Mutations in a nanobody against a Bdellovibrionales JAB domain-containing protein

The target was a JAB domain-containing protein from Bdellovibrionales: MSTAVCLSNSQLSFKYFQKYIKNDVEEVWVVALNSHKNPLKTQCIFKGTVDCCILHPRDIFRFAYKENASGIIIAHNHPSQYPQPSKEDVLITKKLKKASYFLNLPLIDHIIISATTYFSFADNGWPKNYSSSSSIKIGL

The starting nanobody (VHH) was: EVKLVESGGGLVQPGGSLRLSCAASGSSSILYVMGWYRQTPGKQRDLVADIDASGSTNYGDSVKGRFTISRDNTKNTVYLQMNSLKPEDTAVYYCYGEDLRDRRYWGQGTQVTVSS

Predicted starting complex, target first:
Amino acid sequence: MSTAVCLSNSQLSFKYFQKYIKNDVEEVWVVALNSHKNPLKTQCIFKGTVDCCILHPRDIFRFAYKENASGIIIAHNHPSQYPQPSKEDVLITKKLKKASYFLNLPLIDHIIISATTYFSFADNGWPKNYSSSSSIKIGL
Amino acid sequence: EVKLVESGGGLVQPGGSLRLSCAASGSSSILYVMGWYRQTPGKQRDLVADIDASGSTNYGDSVKGRFTISRDNTKNTVYLQMNSLKPEDTAVYYCYGEDLRDRRYWGQGTQVTVSS
Repeated sequence: MSTAVCLSNSQLSFKYFQKYIKNDVEEVWVVALNSHKNPLKTQCIFKGTVDCCILHPRDIFRFAYKENASGIIIAHNHPSQYPQPSKEDVLITKKLKKASYFLNLPLIDHIIISATTYFSFADNGWPKNYSSSSSIKIGL
Repeated sequence: EVKLVESGGGLVQPGGSLRLSCAASGSSSILYVMGWYRQTPGKQRDLVADIDASGSTNYGDSVKGRFTISRDNTKNTVYLQMNSLKPEDTAVYYCYGEDLRDRRYWGQGTQVTVSS
């Protein structure tokens, strides 16, 4: 008896992406999901330092539409083994979250992984423009 | 011109509840983010809760589990259900909005006072 893979929470997504991401250079991977959060296809979209000027929503959503995704999860690694988001990670995440709304293709999560731990934007909060002293982790 | 109009503030006893509402007028498009910040005199505005158009929420640590934010996208209106109120929740509560072009809007504020 077998069960379908379902990426229903960040820990499951982390374990899933560990099979794909190598911890030697920064890579951005995307999984296209069906409506039950089962993987349809998983692909590396970008290799290199995450930068909102280089990593465009177009490349991510072209892949997602090609695969007829009902939603996506994005993962990338920090070779430093420190999974906290950089300022650039926060900026690109905000851009992608807005784009997902416009395109009606949910961004289920964006996770930053290392060999042993991860950070999930869905679990920790999606970035927005204003944040006073209460948002110290994001630091925007 | 976009205007945010708060309602529902007032005086309540500890352990009580209030529901704040904030309606956006003057915009033909949705406000992508809506939410609430609060401020006591001499301090910075702190996030209470916010919610984006897709329904994704954030809560300040001190209100998590007690407050619930929701929105009605067809009315461009955000609501804050505040339960189990404590004296430290006393503050001016400001409605906050952000449109799709990252322009920010603030309401004039509504006083919430929790005291016996």

The site combined a target helix, carrying Lys94, Lys97, Lys98, Tyr101 and Phe102, with a loop that included Gly125, Trp126, Lys128, Asn129 and Tyr130. Numbering is sequential along each chain and follows no antibody scheme. All structures and binding effects here were computed, not measured. Each candidate was made from and compared with the incumbent, the best design up to that point.

D52E, in CDR2, was computed to be unfavorable, so the starting design remained the incumbent. Asp52 had formed a salt bridge with target Lys97. Glutamate keeps the charge but adds a methylene, which may have spoiled the spacing, although the candidate could not be placed on the target with confidence.

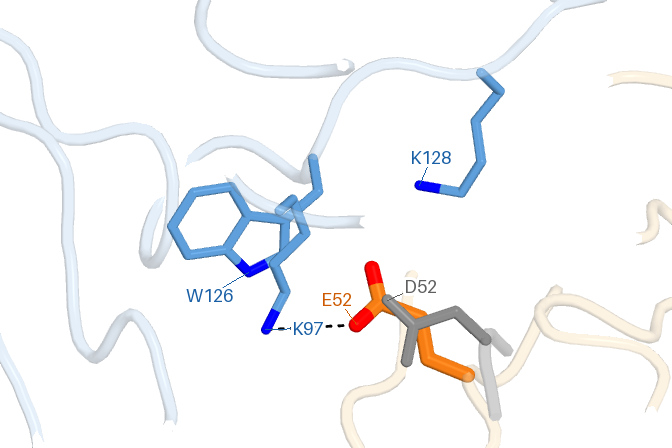
D52E is shown with target Lys97, Trp126 and Lys128, with the old side chain in gray, the new one in orange and target residues in blue. Each close-up shows one of several predicted models, with close polar atoms joined by dashes; some don't hold up in repeat predictions, and the text doesn't count them.

The CDR2 mutation D50E was expected to reduce affinity and was dropped. Asp50 had lain against target Lys128 and paired with its charge. No reliable pose emerged for the longer acid, suggesting that negative charge alone was not enough here.

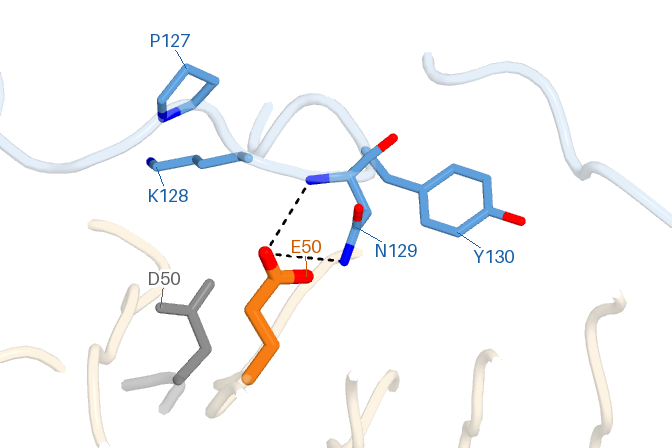
D50E is shown with target Lys128, Asn129 and Tyr130.

With N58H, also in CDR2, the nanobody was predicted to bind more weakly. Asn58 had touched target Gly125 and hydrogen-bonded to the backbone of Trp126. A bulkier ring may have fitted poorly so near the target's main chain, but the candidate's placement was uncertain. Asparagine stayed.

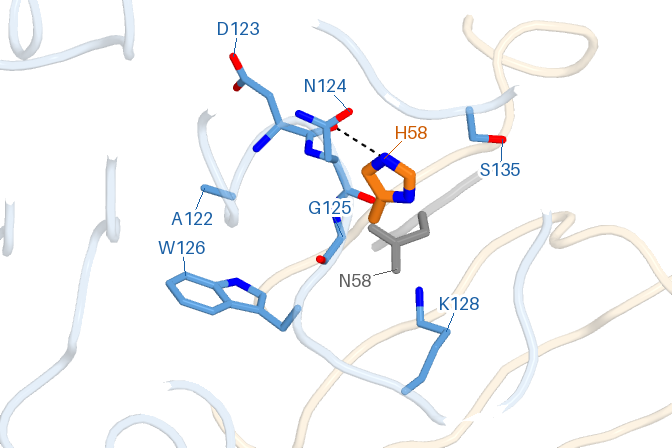
N58H is shown with target Asn124, Gly125 and Trp126.

Y32L, in CDR1, was predicted to diminish binding and was set aside. Tyr32 had rested against Lys98 and Tyr101 on the target helix. The leucine model was too uncertain to interpret, though a shorter, branched side chain plausibly covered that surface less well than a flat ring.

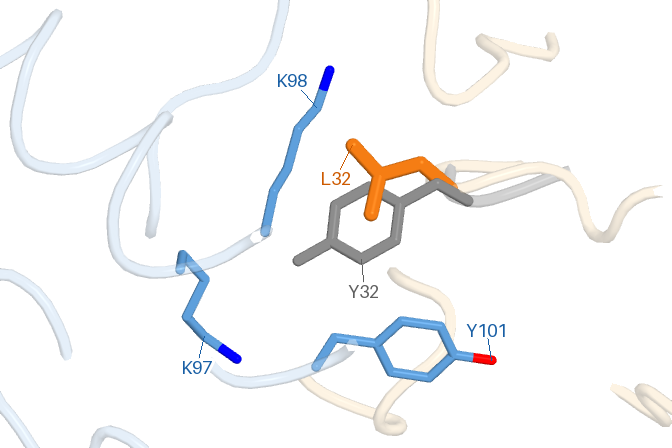
Y32L is overlaid on the incumbent's pose beside target Lys97, Lys98 and Tyr101.

The candidate carrying D50W was computed to be unfavorable and was not kept. Tryptophan removed the charge that had paired with target Lys128, and no trustworthy complex resulted. Together with D50E, this pointed to a need for a short acid at this position.

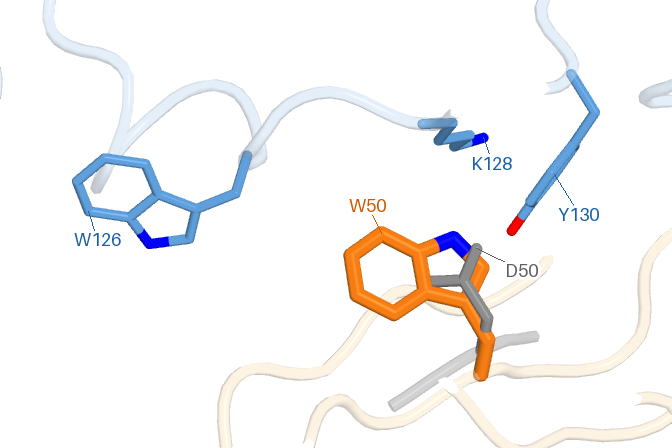
D50W is shown with target Trp126, Lys128 and Tyr130.

In CDR3, E98R was expected to reduce affinity, leaving the incumbent unchanged. Glu98 had made a salt bridge with target Lys94 and hydrogen bonds to the side chain and backbone of Asn129. The new pose was unresolved, but the nearby target lysines would probably repel arginine.

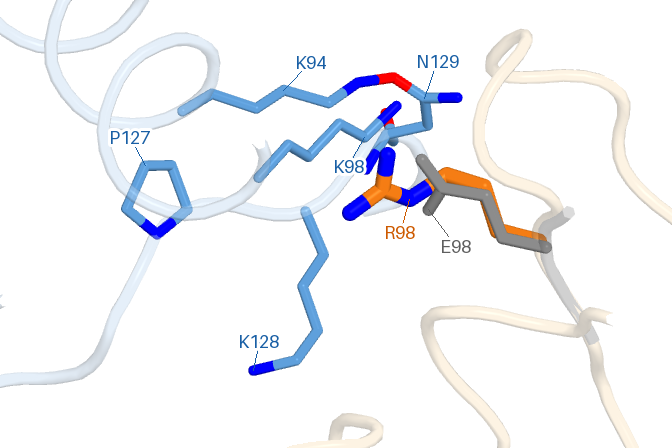
E98R is overlaid on the incumbent's pose near target Lys94, Lys98, Lys128 and Asn129.

With Y32F, the nanobody was predicted to bind far more tightly, and this candidate became the incumbent. Phe32 kept tyrosine's contacts with target Lys98 and Tyr101 and also reached Lys97. Without the hydroxyl, the ring may have settled more easily against the hydrocarbon stems of the lysines, while keeping the aromatic face that leucine lacked.

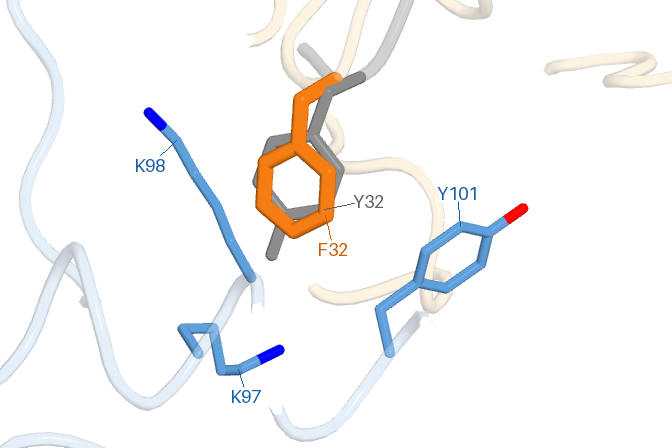
Y32F is shown with target Lys97, Lys98 and Tyr101.

D102Q, in CDR3, was predicted to diminish binding sharply and was discarded. Asp102 had formed salt bridges with target Lys94 and Lys98, and its backbone had hydrogen-bonded to Asn129. No dependable pose was found, but neutral glutamine cannot make those salt bridges, a likely cause of the loss.

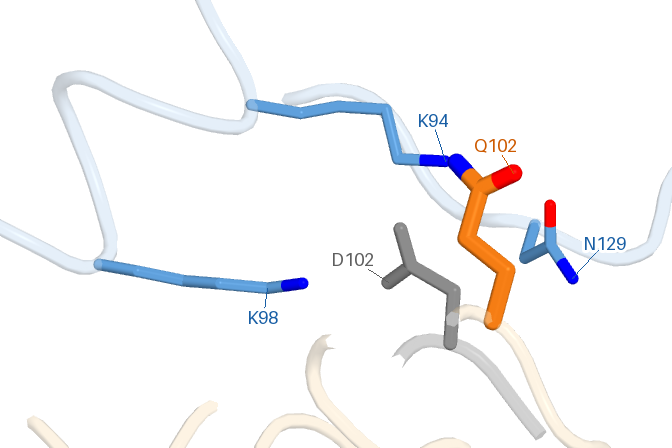
D102Q is overlaid on the incumbent's pose near target Lys94, Lys98 and Asn129.

The CDR3 mutation L100F left predicted affinity about the same, so leucine stayed. Leu100 had contacted target Phe102 and made a backbone hydrogen bond to Lys98. Phenylalanine kept both and added packing against Lys98 and Tyr101. Elsewhere, binder Asn58 gained contacts with target Gly125 and Trp126, but the losses included binder Phe32 packing against Tyr101 and binder Asp50 packing against Lys128. These changes may have canceled out.

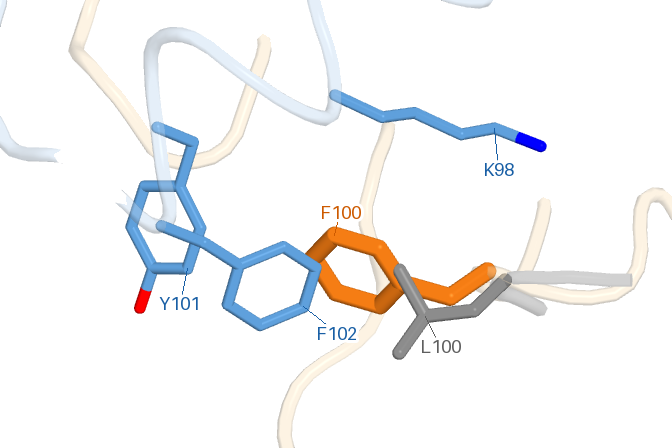
L100F is shown with target Lys98, Tyr101 and Phe102.

L100P was computed to be roughly neutral and was not adopted. Proline preserved the backbone hydrogen bond to target Lys98 and the contact with Phe102, although the pose shifted. Among other changes, binder Ile30 reached target Phe102, while binder Trp106 left target Tyr130. Position 100 seemed to tolerate quite different nonpolar shapes.

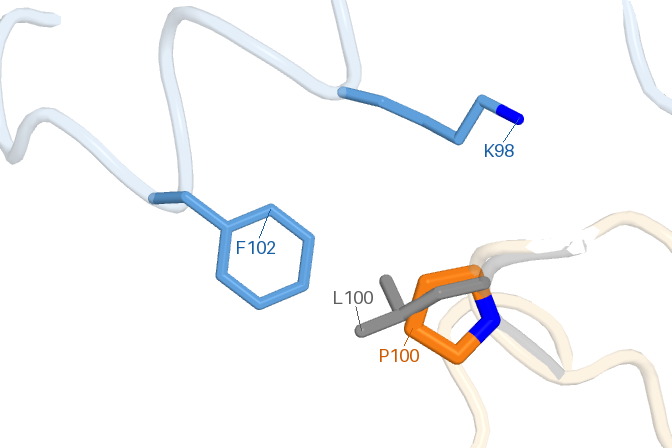
L100P is shown with target Lys98 and Phe102.

In CDR2, S54F was expected to reduce affinity greatly and was rejected. Ser54 had hydrogen-bonded to target Lys97, as had binder Ser56, beside the salt bridge from Asp52. A large ring with no hydroxyl probably disrupted this polar cluster, though the model gave no clear placement to confirm it.

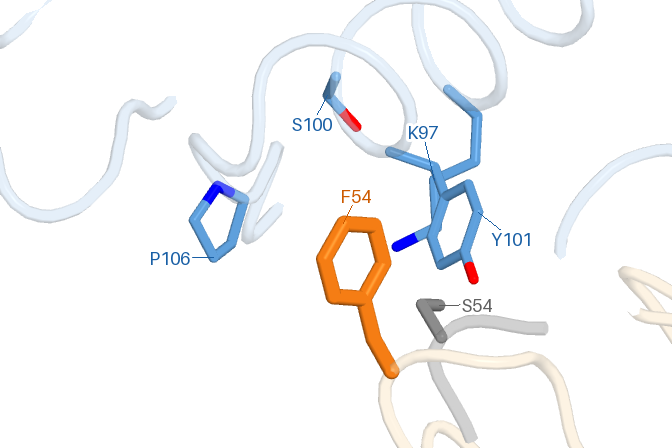
S54F is shown with target Lys97, Ser100, Tyr101 and Pro106.

The D102A candidate was predicted to bind much more weakly, and aspartate was retained. Alanine could not replace the salt bridges to target Lys94 and Lys98, and the binding mode became uncertain. Since a small neutral residue and a larger polar one both fared badly, charge was probably what mattered.

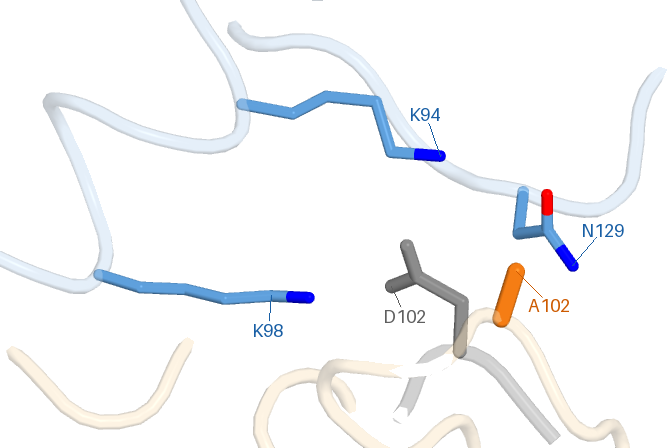
D102A is overlaid on the incumbent's pose near target Lys94, Lys98 and Asn129.

R104I, in CDR3, was predicted to boost binding and joined Y32F in a new incumbent. Like arginine, isoleucine lay against target Asn129 and Tyr130, so the benefit may have come from shedding a positive charge near a lysine-rich surface. Binder Asp61 also gained a salt bridge with target Lys137, although binder Lys64 brought a like charge close to it. Binder Asn58 regained contact with Gly125, and binder Glu98 lost a hydrogen bond to the Tyr130 backbone.

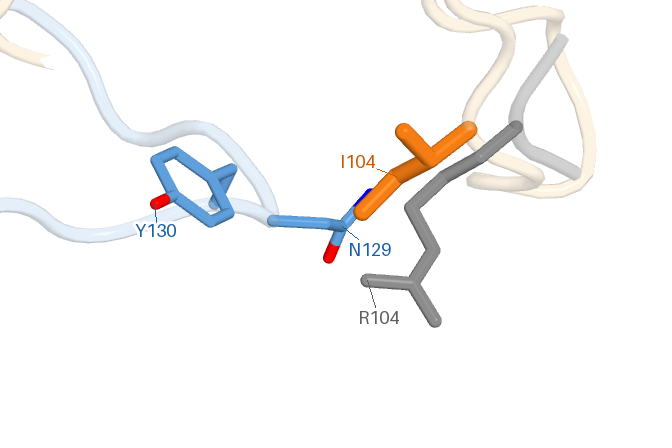
R104I is shown with target Asn129 and Tyr130.

The CDR2 mutation A53F was computed to be strongly unfavorable and was dropped. Ala53 had touched target Tyr101, and phenylalanine reached Lys98 as well. However, binder Phe32 lost its contact with Tyr101, and binder Asn58 and Asp61 lost theirs with Gly125 and Lys137. The new ring may have competed with Phe32 for the helix, at a cost that a regained salt bridge from binder Glu98 to Lys94 did not cover.

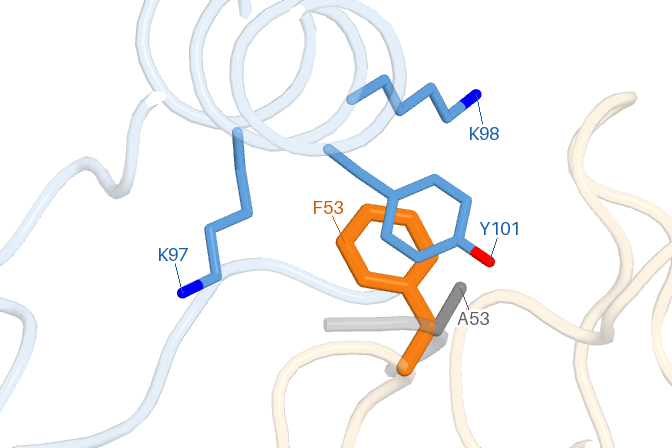
A53F is shown with target Lys97, Lys98 and Tyr101.

The reversion F32Y was predicted to diminish binding markedly, so Phe32 stayed. Tyrosine still lay against target Lys98 and Tyr101, but exchanged packing against Lys97 for a hydrogen bond to its backbone. Binder Ile30 lost contact with Tyr101, and the salt bridge to target Lys137 disappeared. The new hydrogen bond apparently did not repay the cost of accommodating the hydroxyl.

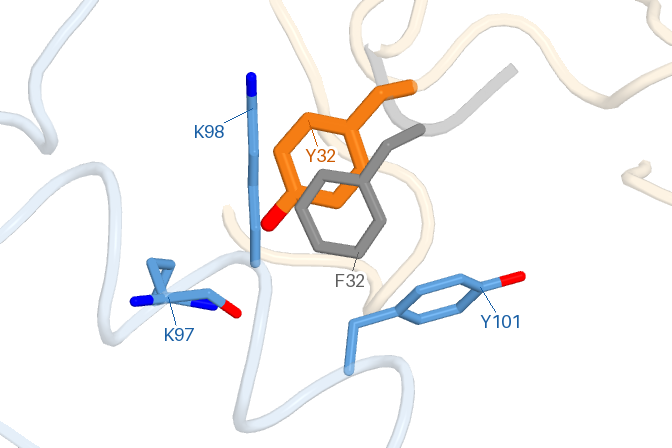
F32Y is shown with target Lys97, Lys98 and Tyr101.

Y96T, in CDR3, was expected to leave affinity essentially unchanged and was not carried forward. Tyr96 had packed against target Tyr130 and hydrogen-bonded to its backbone, whereas threonine made no consistent contact. The salt bridge to target Lys137 was also lost. Binder Glu98 picked up a hydrogen bond to the Tyr130 backbone, which may have compensated.

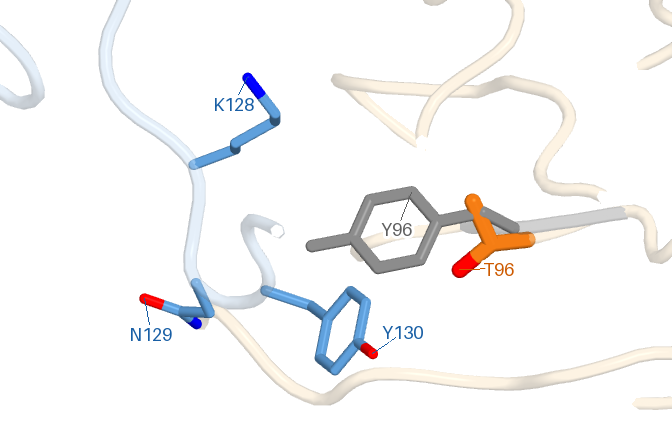
Y96T is shown with target Lys128, Asn129 and Tyr130.

With E98I, the nanobody was predicted to bind far more weakly, and the incumbent stood. Glu98 had lain along target Lys128 and Asn129 and hydrogen-bonded to the Asn129 backbone. Isoleucine only grazed Asn129, while binder Tyr96 lost its hydrogen bond to Tyr130 and binder Asp61 its salt bridge. Taken with E98R, this suggested that the carboxylate helped anchor the target loop.

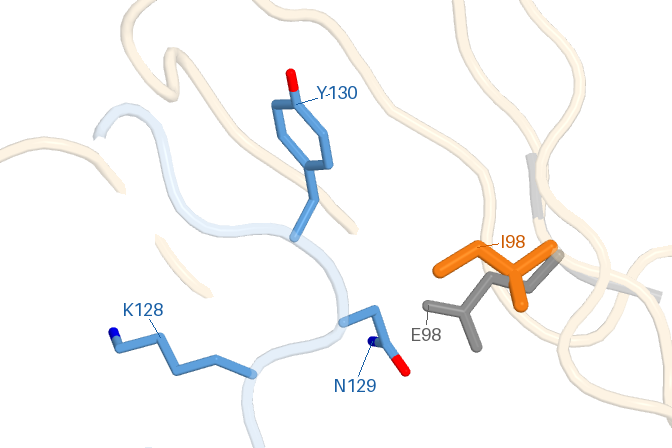
E98I is shown with target Lys128, Asn129 and Tyr130.

The best design overall carried Y32F and R104I. It was predicted to bind far more tightly than the starting nanobody, with moderate confidence in the modeled interface. Its sequence was: EVKLVESGGGLVQPGGSLRLSCAASGSSSILFVMGWYRQTPGKQRDLVADIDASGSTNYGDSVKGRFTISRDNTKNTVYLQMNSLKPEDTAVYYCYGEDLRDRIYWGQGTQVTVSS

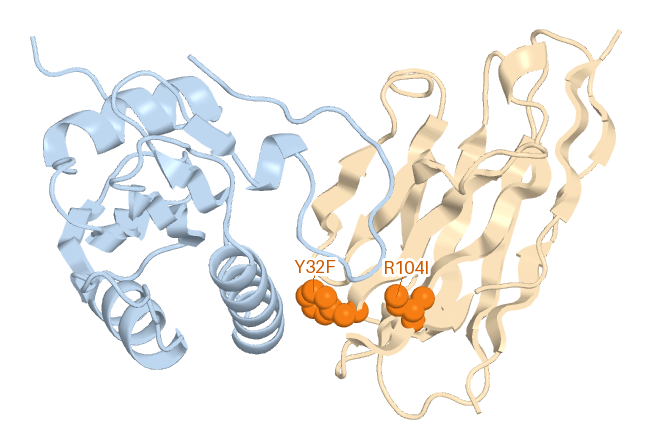
The final complex is shown with the target in pale blue, the binder in pale orange and the Y32F and R104I side chains as orange spheres.

The predictions favored a binder that met this target's lysines with acids and small polar groups: Asp50 for Lys128, Asp52 with Ser54 and Ser56 for Lys97, and Asp102 for Lys98. Against the helix, they preferred an aromatic ring without a hydroxyl at binder position 32 and a small residue at 53. Along the target loop, they favored binder Asn58, the hydrogen-bonding Glu98 and nonpolar Ile104. Binder positions 96 and 100 tolerated the replacements tried. The changes to avoid, by these predictions, were lengthening the aspartates at 50 and 52, removing the acids at 50, 98 or 102, using leucine or tyrosine at 32, and introducing rings at 53, 54 or 58.